# Substitutions in a minibinder against a Chloroflexota HEAT repeat protein

The target is a HEAT repeat domain-containing protein from Chloroflexota.

Target sequence: MLAFGYNIIVKLLAYLFHLKEYIVGVNQKLLEYHIGRLKDKRVEVRLQSIQELVLLNDIGALDALRDVFTNDSDVEVRKAAQEAGRVIFKNQASNSTG

Starting binder: PSEEETKSLIEEIAKDIKELVAIIAETPAGIAKVEEEAAAKKAALPGGEEEAEEEVEELREDAIPAIIMSGLRKFNKTLLKIIDKVEELL

Co-folded model of the target and the binder:
């Protein structure tokens, strides 16, 4: 009886591990999509993309957000990119203390 | 984990599963709303304004992928929360 329960648990943990790998792949595609939209000609699209990058909370966005802060022609987009980078960086510090 | 921690985790997982169901319903509803708004804007245009109709269609075409990507982000994040909590129970 206990051997059947243990075997099911081990199989479930392996399945959950593979699901997490799939989730990471999807997260990477979302990151690439929103980074690409940081170059859209419309200010509202660039701002929406910055917001989505904050919600993704992935350090892979930091280089692109730095480029936007430095180079974007719109002052509100630059401010949003700076704040987004700060939030994403701060969230990593909170996670690493755990 | 303690008995209280286990009960709390199970309750949190149930809440997260309800969130997944809500996200699955939300995304088609958002797309339908965008399509309804685009149709209403086109219907309000005077006849023969092809450039204005094309602009409405471009906004629709851009909005739909963005809604899908937002739904996928929410689903992904919530699913990861569930996975982490289930692992804590095992």
């Amino acid at each position: 009886m206990l051997a059947f329960g243990y075997n099911i648990i081990v199989k479930l943990l392996a399945y959950l591990f593979h699901l997490k790998e799939y989730i990471v792949g999807v997260n990477q595609k979302l990151l690439e999509y929103h980074i690409g939209r940081l170059k859209d000609k419309r200010v509202e699209v660039r701002l929406q993309s910055i917001q989505e990058l904050v919600l993704l909370n992935d350090i892979g966005a930091l280089d692109a957000l730095r480029d936007v802060f430095t180079n974007d022609s719109d002052v509100e987009v630059r401010k949003a990119a700076q704040e987004a980078g700060r939030v994403i960086f701060k969230n990593q510090a909170s996670n690493s203390t755990g | 984990p303690s008995e209280e921690e286990t009960k709390s985790l199970i309750e949190e997982i149930a809440k997260d599963i309800k969130e997944l169901v809500a996200i699955i319903a939300e995304t088609p509803a958002g797309i339908a709303k965008v399509e309804e708004e685009a149709a209403a804007k086109k219907a309000a245009l005077p006849g023969g304004e092809e450039e204005a109709e094309e602009e409405v269609e471009e906004l629709r075409e851009d909005a739909i992928p963005a809604i899908i990507m937002s739904g996928l982000r929410k689903f992904n994040k919530t699913l990861l929360k569930i996975i982490d909590k289930v692992e804590e129970l095992l």

All structures and binding effects here are computed, and would need experiments to confirm them.

## 1. D84Q

D84Q in the binder is predicted to be on par with the starting sequence, our first working design. D84, on the binder's second helix, forms a salt bridge with target K20, while neutral glutamine makes no lasting contact. That bridge seems dispensable, perhaps because binder E87 also pairs with K20. We keep D84.

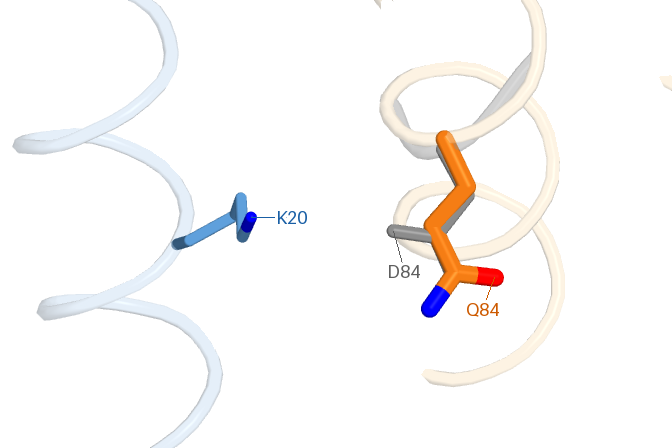
D84Q beside target K20, with the old side chain gray, the new one orange and target residues blue. Dashes in these pictures mark polar contacts in a single prediction; a bond that most other predictions lack is treated as absent in the text.

## 2. E87D

E87D is predicted to impair binding, so E87 stays. Aspartate preserves the salt bridge to target K20, and binder E58 gains one with target K41, so the contacts don't explain the loss. One possibility is that the shorter side chain suits the helix less well.

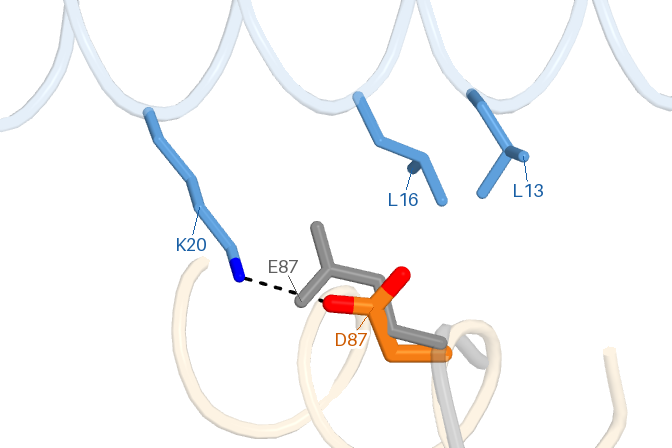
E87D with target L13, L16 and K20.

## 3. L79M

If we introduce L79M, we can expect steady binding. Leucine rests against target I23, whereas methionine only grazes L19 and I23. Binder N76 also trades its hydrogen bond to the I23 backbone for one to target N27, and leaves V26. With no net benefit, L79 stays.

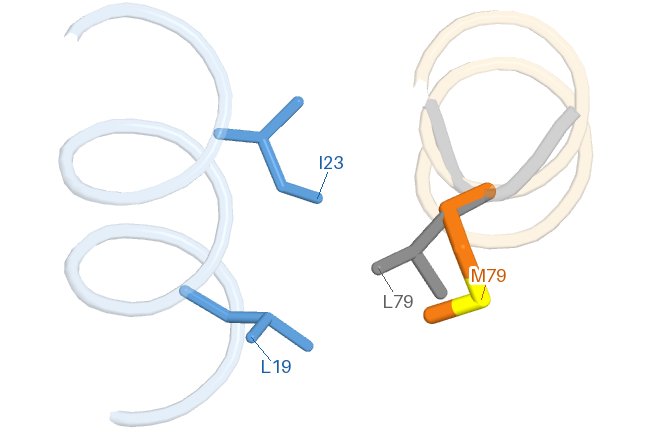
L79M with target L19 and I23.

## 4. P65E

P65E is predicted to make a better binder than the working design. Proline, within the second helix, hardly reaches target Y33. Glutamate lies against that ring, and binder D62 gains a salt bridge with target R37. Glutamate also restores the backbone NH that proline lacks, which may steady the helix. This mutant becomes the working design.

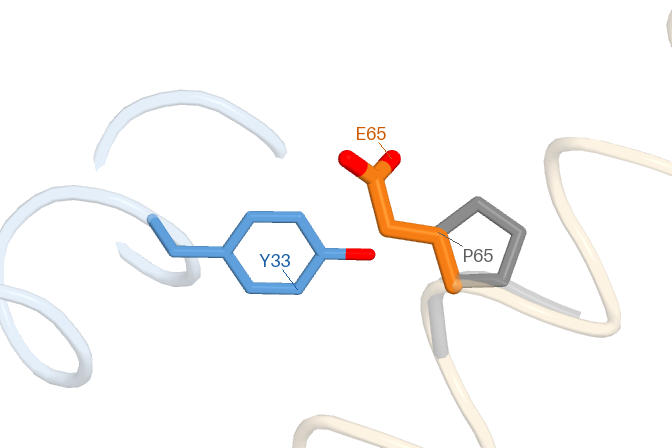
P65E beside target Y33.

## 5. N76Y

N76Y is expected to weaken binding and is dropped. Asparagine contacts target I23 and V26 and hydrogen-bonds to the I23 backbone. Tyrosine gives up that bond, but adds packing against N27 and L30 and a hydrogen bond to N27. Binder K77 gains contacts with target L55 and L56, while binder L80 loses K20. The bulky ring may be disturbing the fit further along the helix.

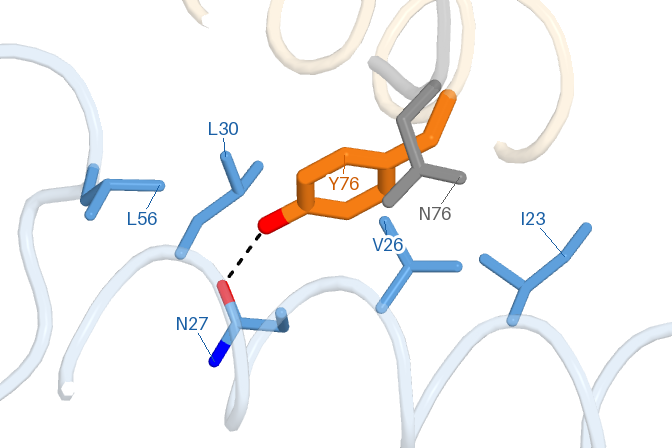
N76Y with target I23, V26, N27, L30 and L56.

## 6. A66Y

With A66Y, we expect binding to hold level. Alanine only brushes target Y33 and R37. Tyrosine fits against H34, R37, Q48 and E52, hydrogen-bonds to E52, and has a backbone-mediated bond with Y33. Binder S70 gains a bond to E52, while binder N76 loses its bond to the I23 backbone. The contacts don't explain why all this yields no gain. A66 stays.

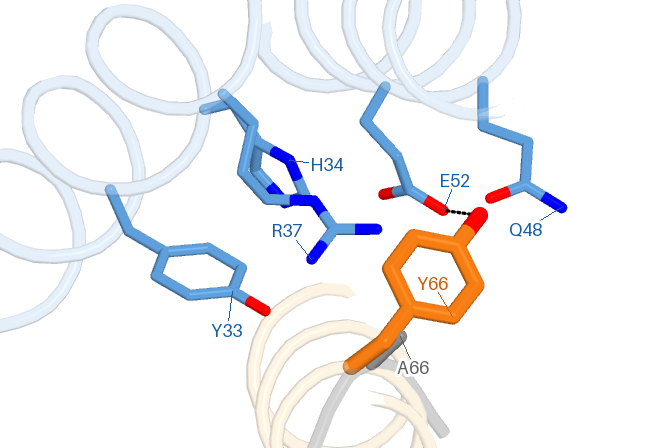
A66Y with target Y33, H34, R37, Q48 and E52.

## 7. S70T

S70T gives what is predicted to be a better binder. Serine hydrogen-bonds to target E52 in the starting model, but scarcely meets it in the working design. Threonine makes that bond, and its extra methyl group may help hold the hydroxyl toward the carboxylate. The working design is now P65E + S70T.

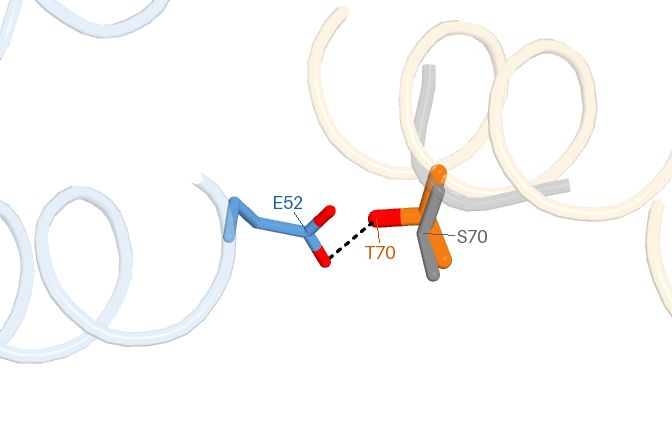
S70T beside target E52.

## 8. M69A

M69A makes no difference to predicted binding. Methionine covers target L30 and Y33, and alanine retains only Y33. Elsewhere, binder N76 gains a hydrogen bond to target N27 and leaves V26, and binder L80 comes off K20. The long side chain appears to contribute little, but removing it gains nothing, so M69 stays.

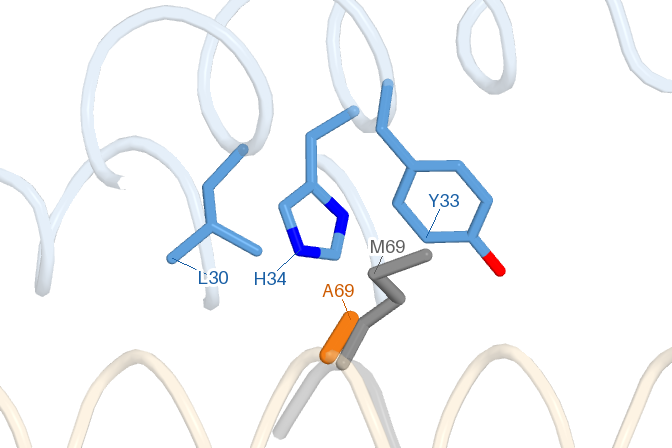
M69A with target L30, Y33 and H34.

## 9. L90M

If we introduce L90M, predicted binding stays about the same. At the binder's C-terminus, just past the helix, either hydrophobic side chain sits against target L12 and L13. Binder L72 loses touch with target L30, and binder V86 with L16, at no evident cost. We keep leucine.

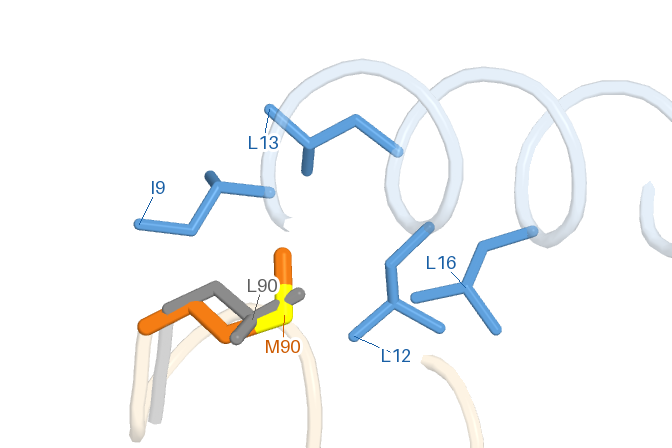
L90M with target I9, L12, L13 and L16.

## 10. E65K

E65K in the binder is computed to be on par with the working design. Lysine lies against target Y33 as glutamate does. Since reversing the charge is tolerated, the benefit here probably comes from a long, helix-friendly side chain of either charge. E65 stays.

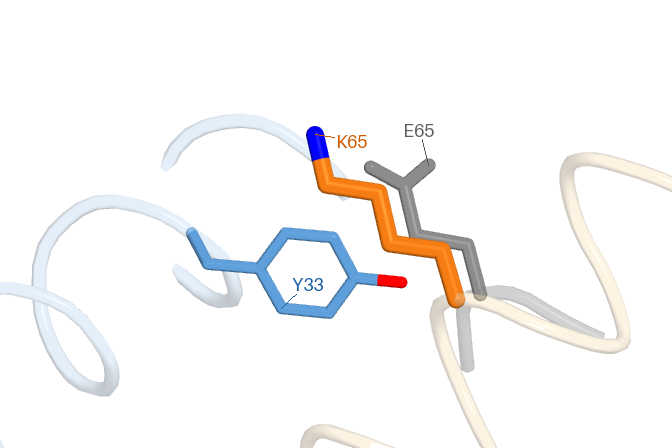
E65K beside target Y33.

## 11. E65P

E65P is predicted to impair binding and is not kept. Restoring proline all but removes the packing against target Y33. This agrees with mutants 4 and 10, although none of them separates the value of that contact from the cost of proline in a helix.

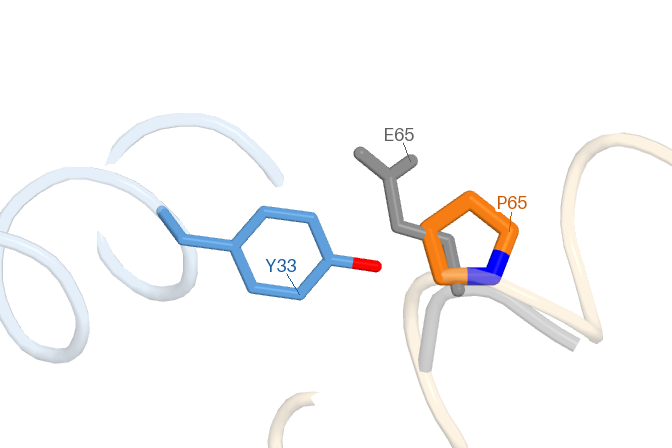
E65P beside target Y33.

## 12. L59Q

With L59Q, we should see unchanged predicted binding. Leucine and glutamine both only skim target R42. The position lies at the rim of the interface, which may be why a polar side chain serves as well as a hydrophobic one. L59 stays.

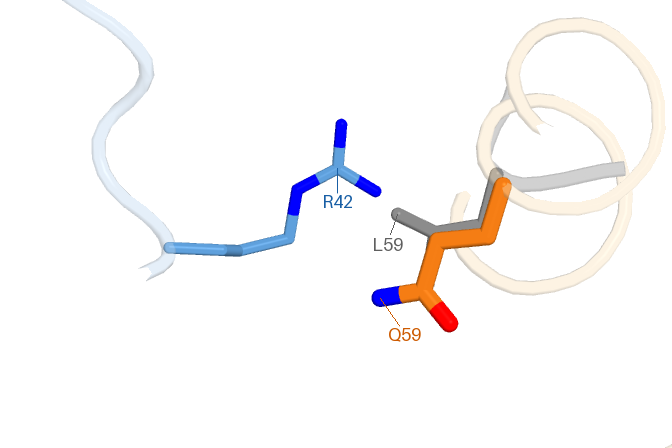
L59Q beside target R42.

## 13. D62R

D62R is expected to make a poorer binder. Aspartate forms salt bridges with target R37 and R42, despite sitting near the like-charged target D40. Arginine loses those bridges and merely grazes Y33. A positive charge is plausibly unwelcome beside the target's arginines, and we keep D62.

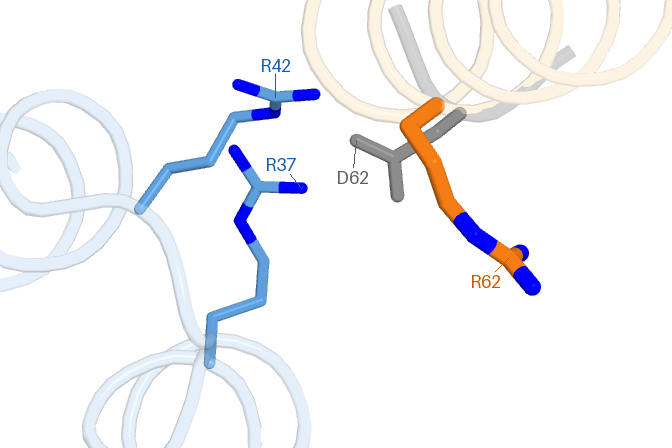
D62R with target R37 and R42.

## 14. R73F

R73F is predicted to improve binding. Arginine, in the middle of the interface, forms a salt bridge with target E52 and leans on L55 and L56. Phenylalanine instead nestles against N27, L30, L56 and D58, with a backbone-mediated hydrogen bond to N27. The leucines of this pocket may suit an aromatic ring better than a charged group.

Other binder residues adjust too: L59 meets target E44, D62 meets V45, and A63 gains a backbone hydrogen bond with Q48. Meanwhile D62 loses its bridge to target R42, N76 leaves V26, and V86 leaves L16, so the gain may not be purely local. The working design becomes P65E + S70T + R73F.

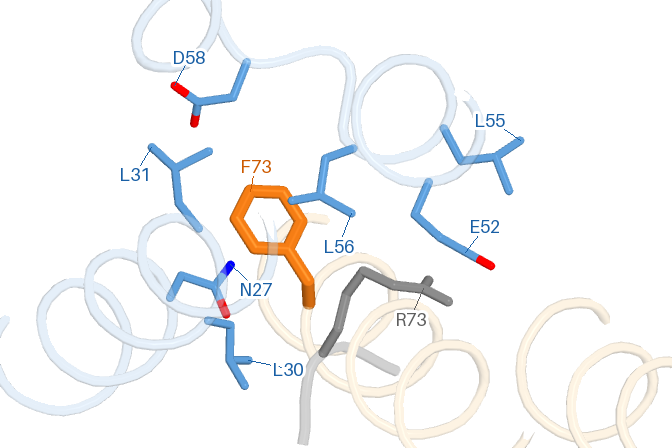
R73F with target N27, L30, L31, E52, L55, L56 and D58.

## 15. M69A

If we introduce M69A now that F73 is present, we again expect steady binding. As before, alanine keeps the contact with target Y33 and gives up L30. Getting the same answer in both backgrounds suggests that methionine's reach to L30 is optional. M69 remains.

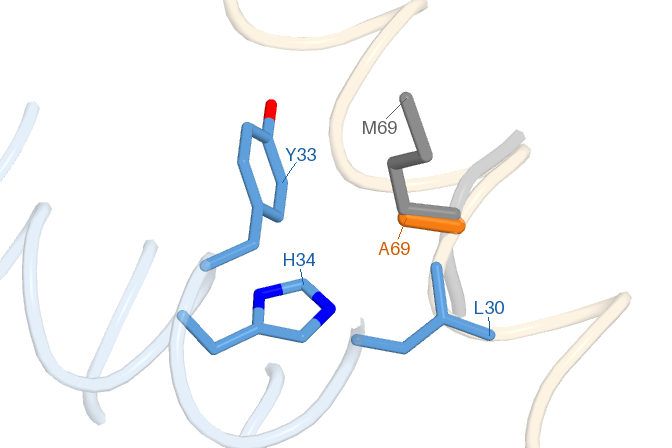
M69A with target L30, Y33 and H34.

## 16. L80R

L80R is predicted to make a far poorer binder and is discarded. Leucine sits against target K20, I23 and V24. Arginine holds only I23, and the whole binder shifts on the target. Binder L59, D62 and A63 lose the contacts gained with R73F. D62 regains target R42, F73 reaches L55 and N76 bonds to the I23 backbone, but these evidently don't compensate. The likely problem is a positive charge on a hydrophobic patch, right beside a target lysine.

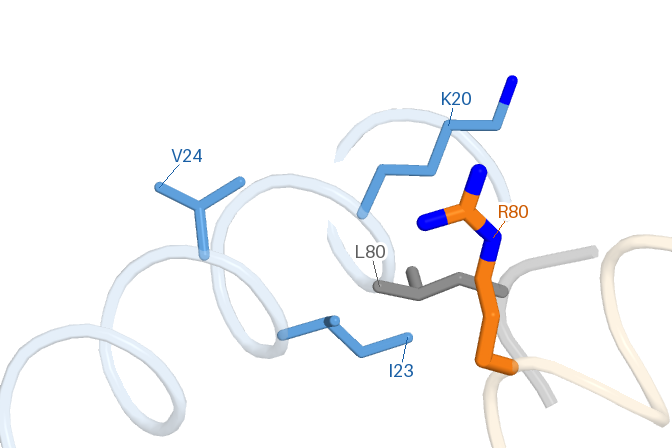
L80R with target K20, I23 and V24.

## 17. K77S

K77S leaves modelled binding about unchanged. Lysine hydrogen-bonds to the backbone of target L56 and N57, while the shorter serine bonds to N27. Binder L72 loses its packing against target L30, and binder E87 against K20. One polar contact may simply stand in for another here. K77 stays.

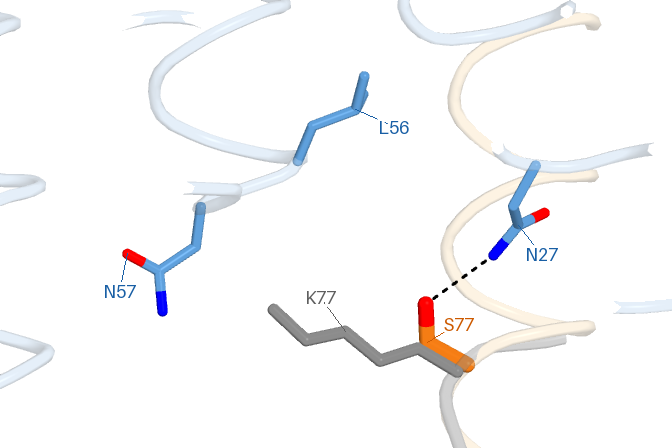
K77S with target N27, L56 and N57.

## 18. K7A

With K7A, we expect much the same binding. Position 7 is on the binder's first helix, where neither lysine nor alanine makes a lasting contact with the target. Binder E87 loses its packing against target K20 without apparent consequence. We keep K7.

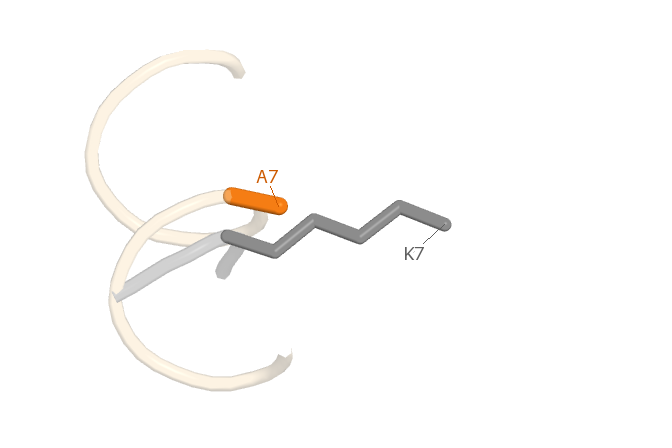
K7A, with no target residue close enough to draw.

## 19. M69P

M69P is predicted to make a poorer binder and is not kept. Like the harmless alanine, proline retains target Y33 and loses L30, so the missing methionine is unlikely to be the cause. This time binder E65 also loses its packing and hydrogen bond with Y33, and binder A63 its bond with target Q48. That suggests proline distorts the preceding turns of the helix.

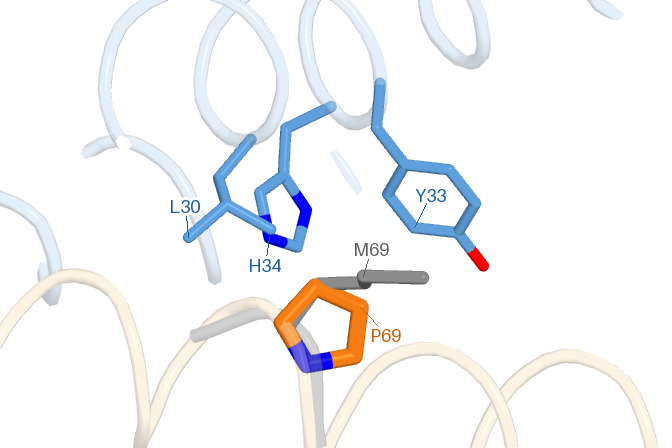
M69P with target L30, Y33 and H34.

## The final design and what this target wants

The best design is P65E + S70T + R73F. It is predicted to bind far better than the starting sequence, and its interface is modelled with confidence.

Final binder: PSEEETKSLIEEIAKDIKELVAIIAETPAGIAKVEEEAAAKKAALPGGEEEAEEEVEELREDAIEAIIMTGLFKFNKTLLKIIDKVEELL

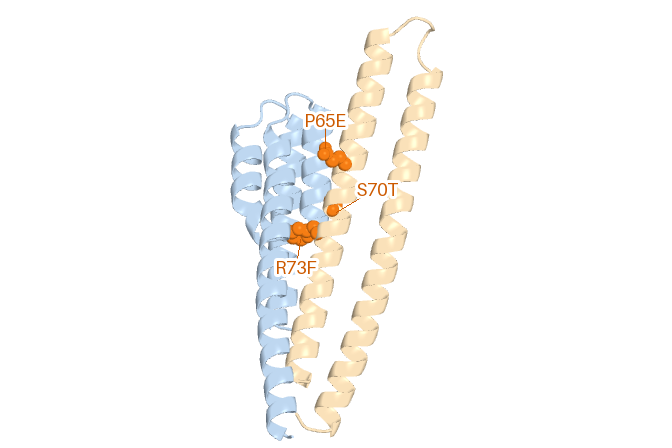
The final complex, with the target pale blue, the binder pale orange and the substituted side chains as orange spheres.

The predictions favor a long, unbroken helix laid along the target. Toward its C-terminal end, binder L79, L80, I83 and L90 cover the largely hydrophobic stretch from target L12 to V24. Position 80 looks especially sensitive and favors leucine over arginine. Next to target K20, glutamate is preferred to aspartate at binder 87, while the charge at 84 seems optional.

In the middle, the models favor phenylalanine at binder 73 against target L30 and L56, threonine at 70 bonding to target E52, and a compact asparagine at 76. Toward the start of the helix, they favor aspartate at 62 facing target R37, and a long side chain at 65, glutamate or lysine, against target Y33.

The substitutions to avoid, on these predictions, are proline at 65 or 69, arginine at 62 or 80, tyrosine at 76 and aspartate at 87. Binder positions 7, 59, 66, 77, 79 and 90 tolerate the replacements tried, as does 69 with alanine. Extra contacts alone are a poor guide, since tyrosine adds them at both 66 and 76 without improving predicted binding.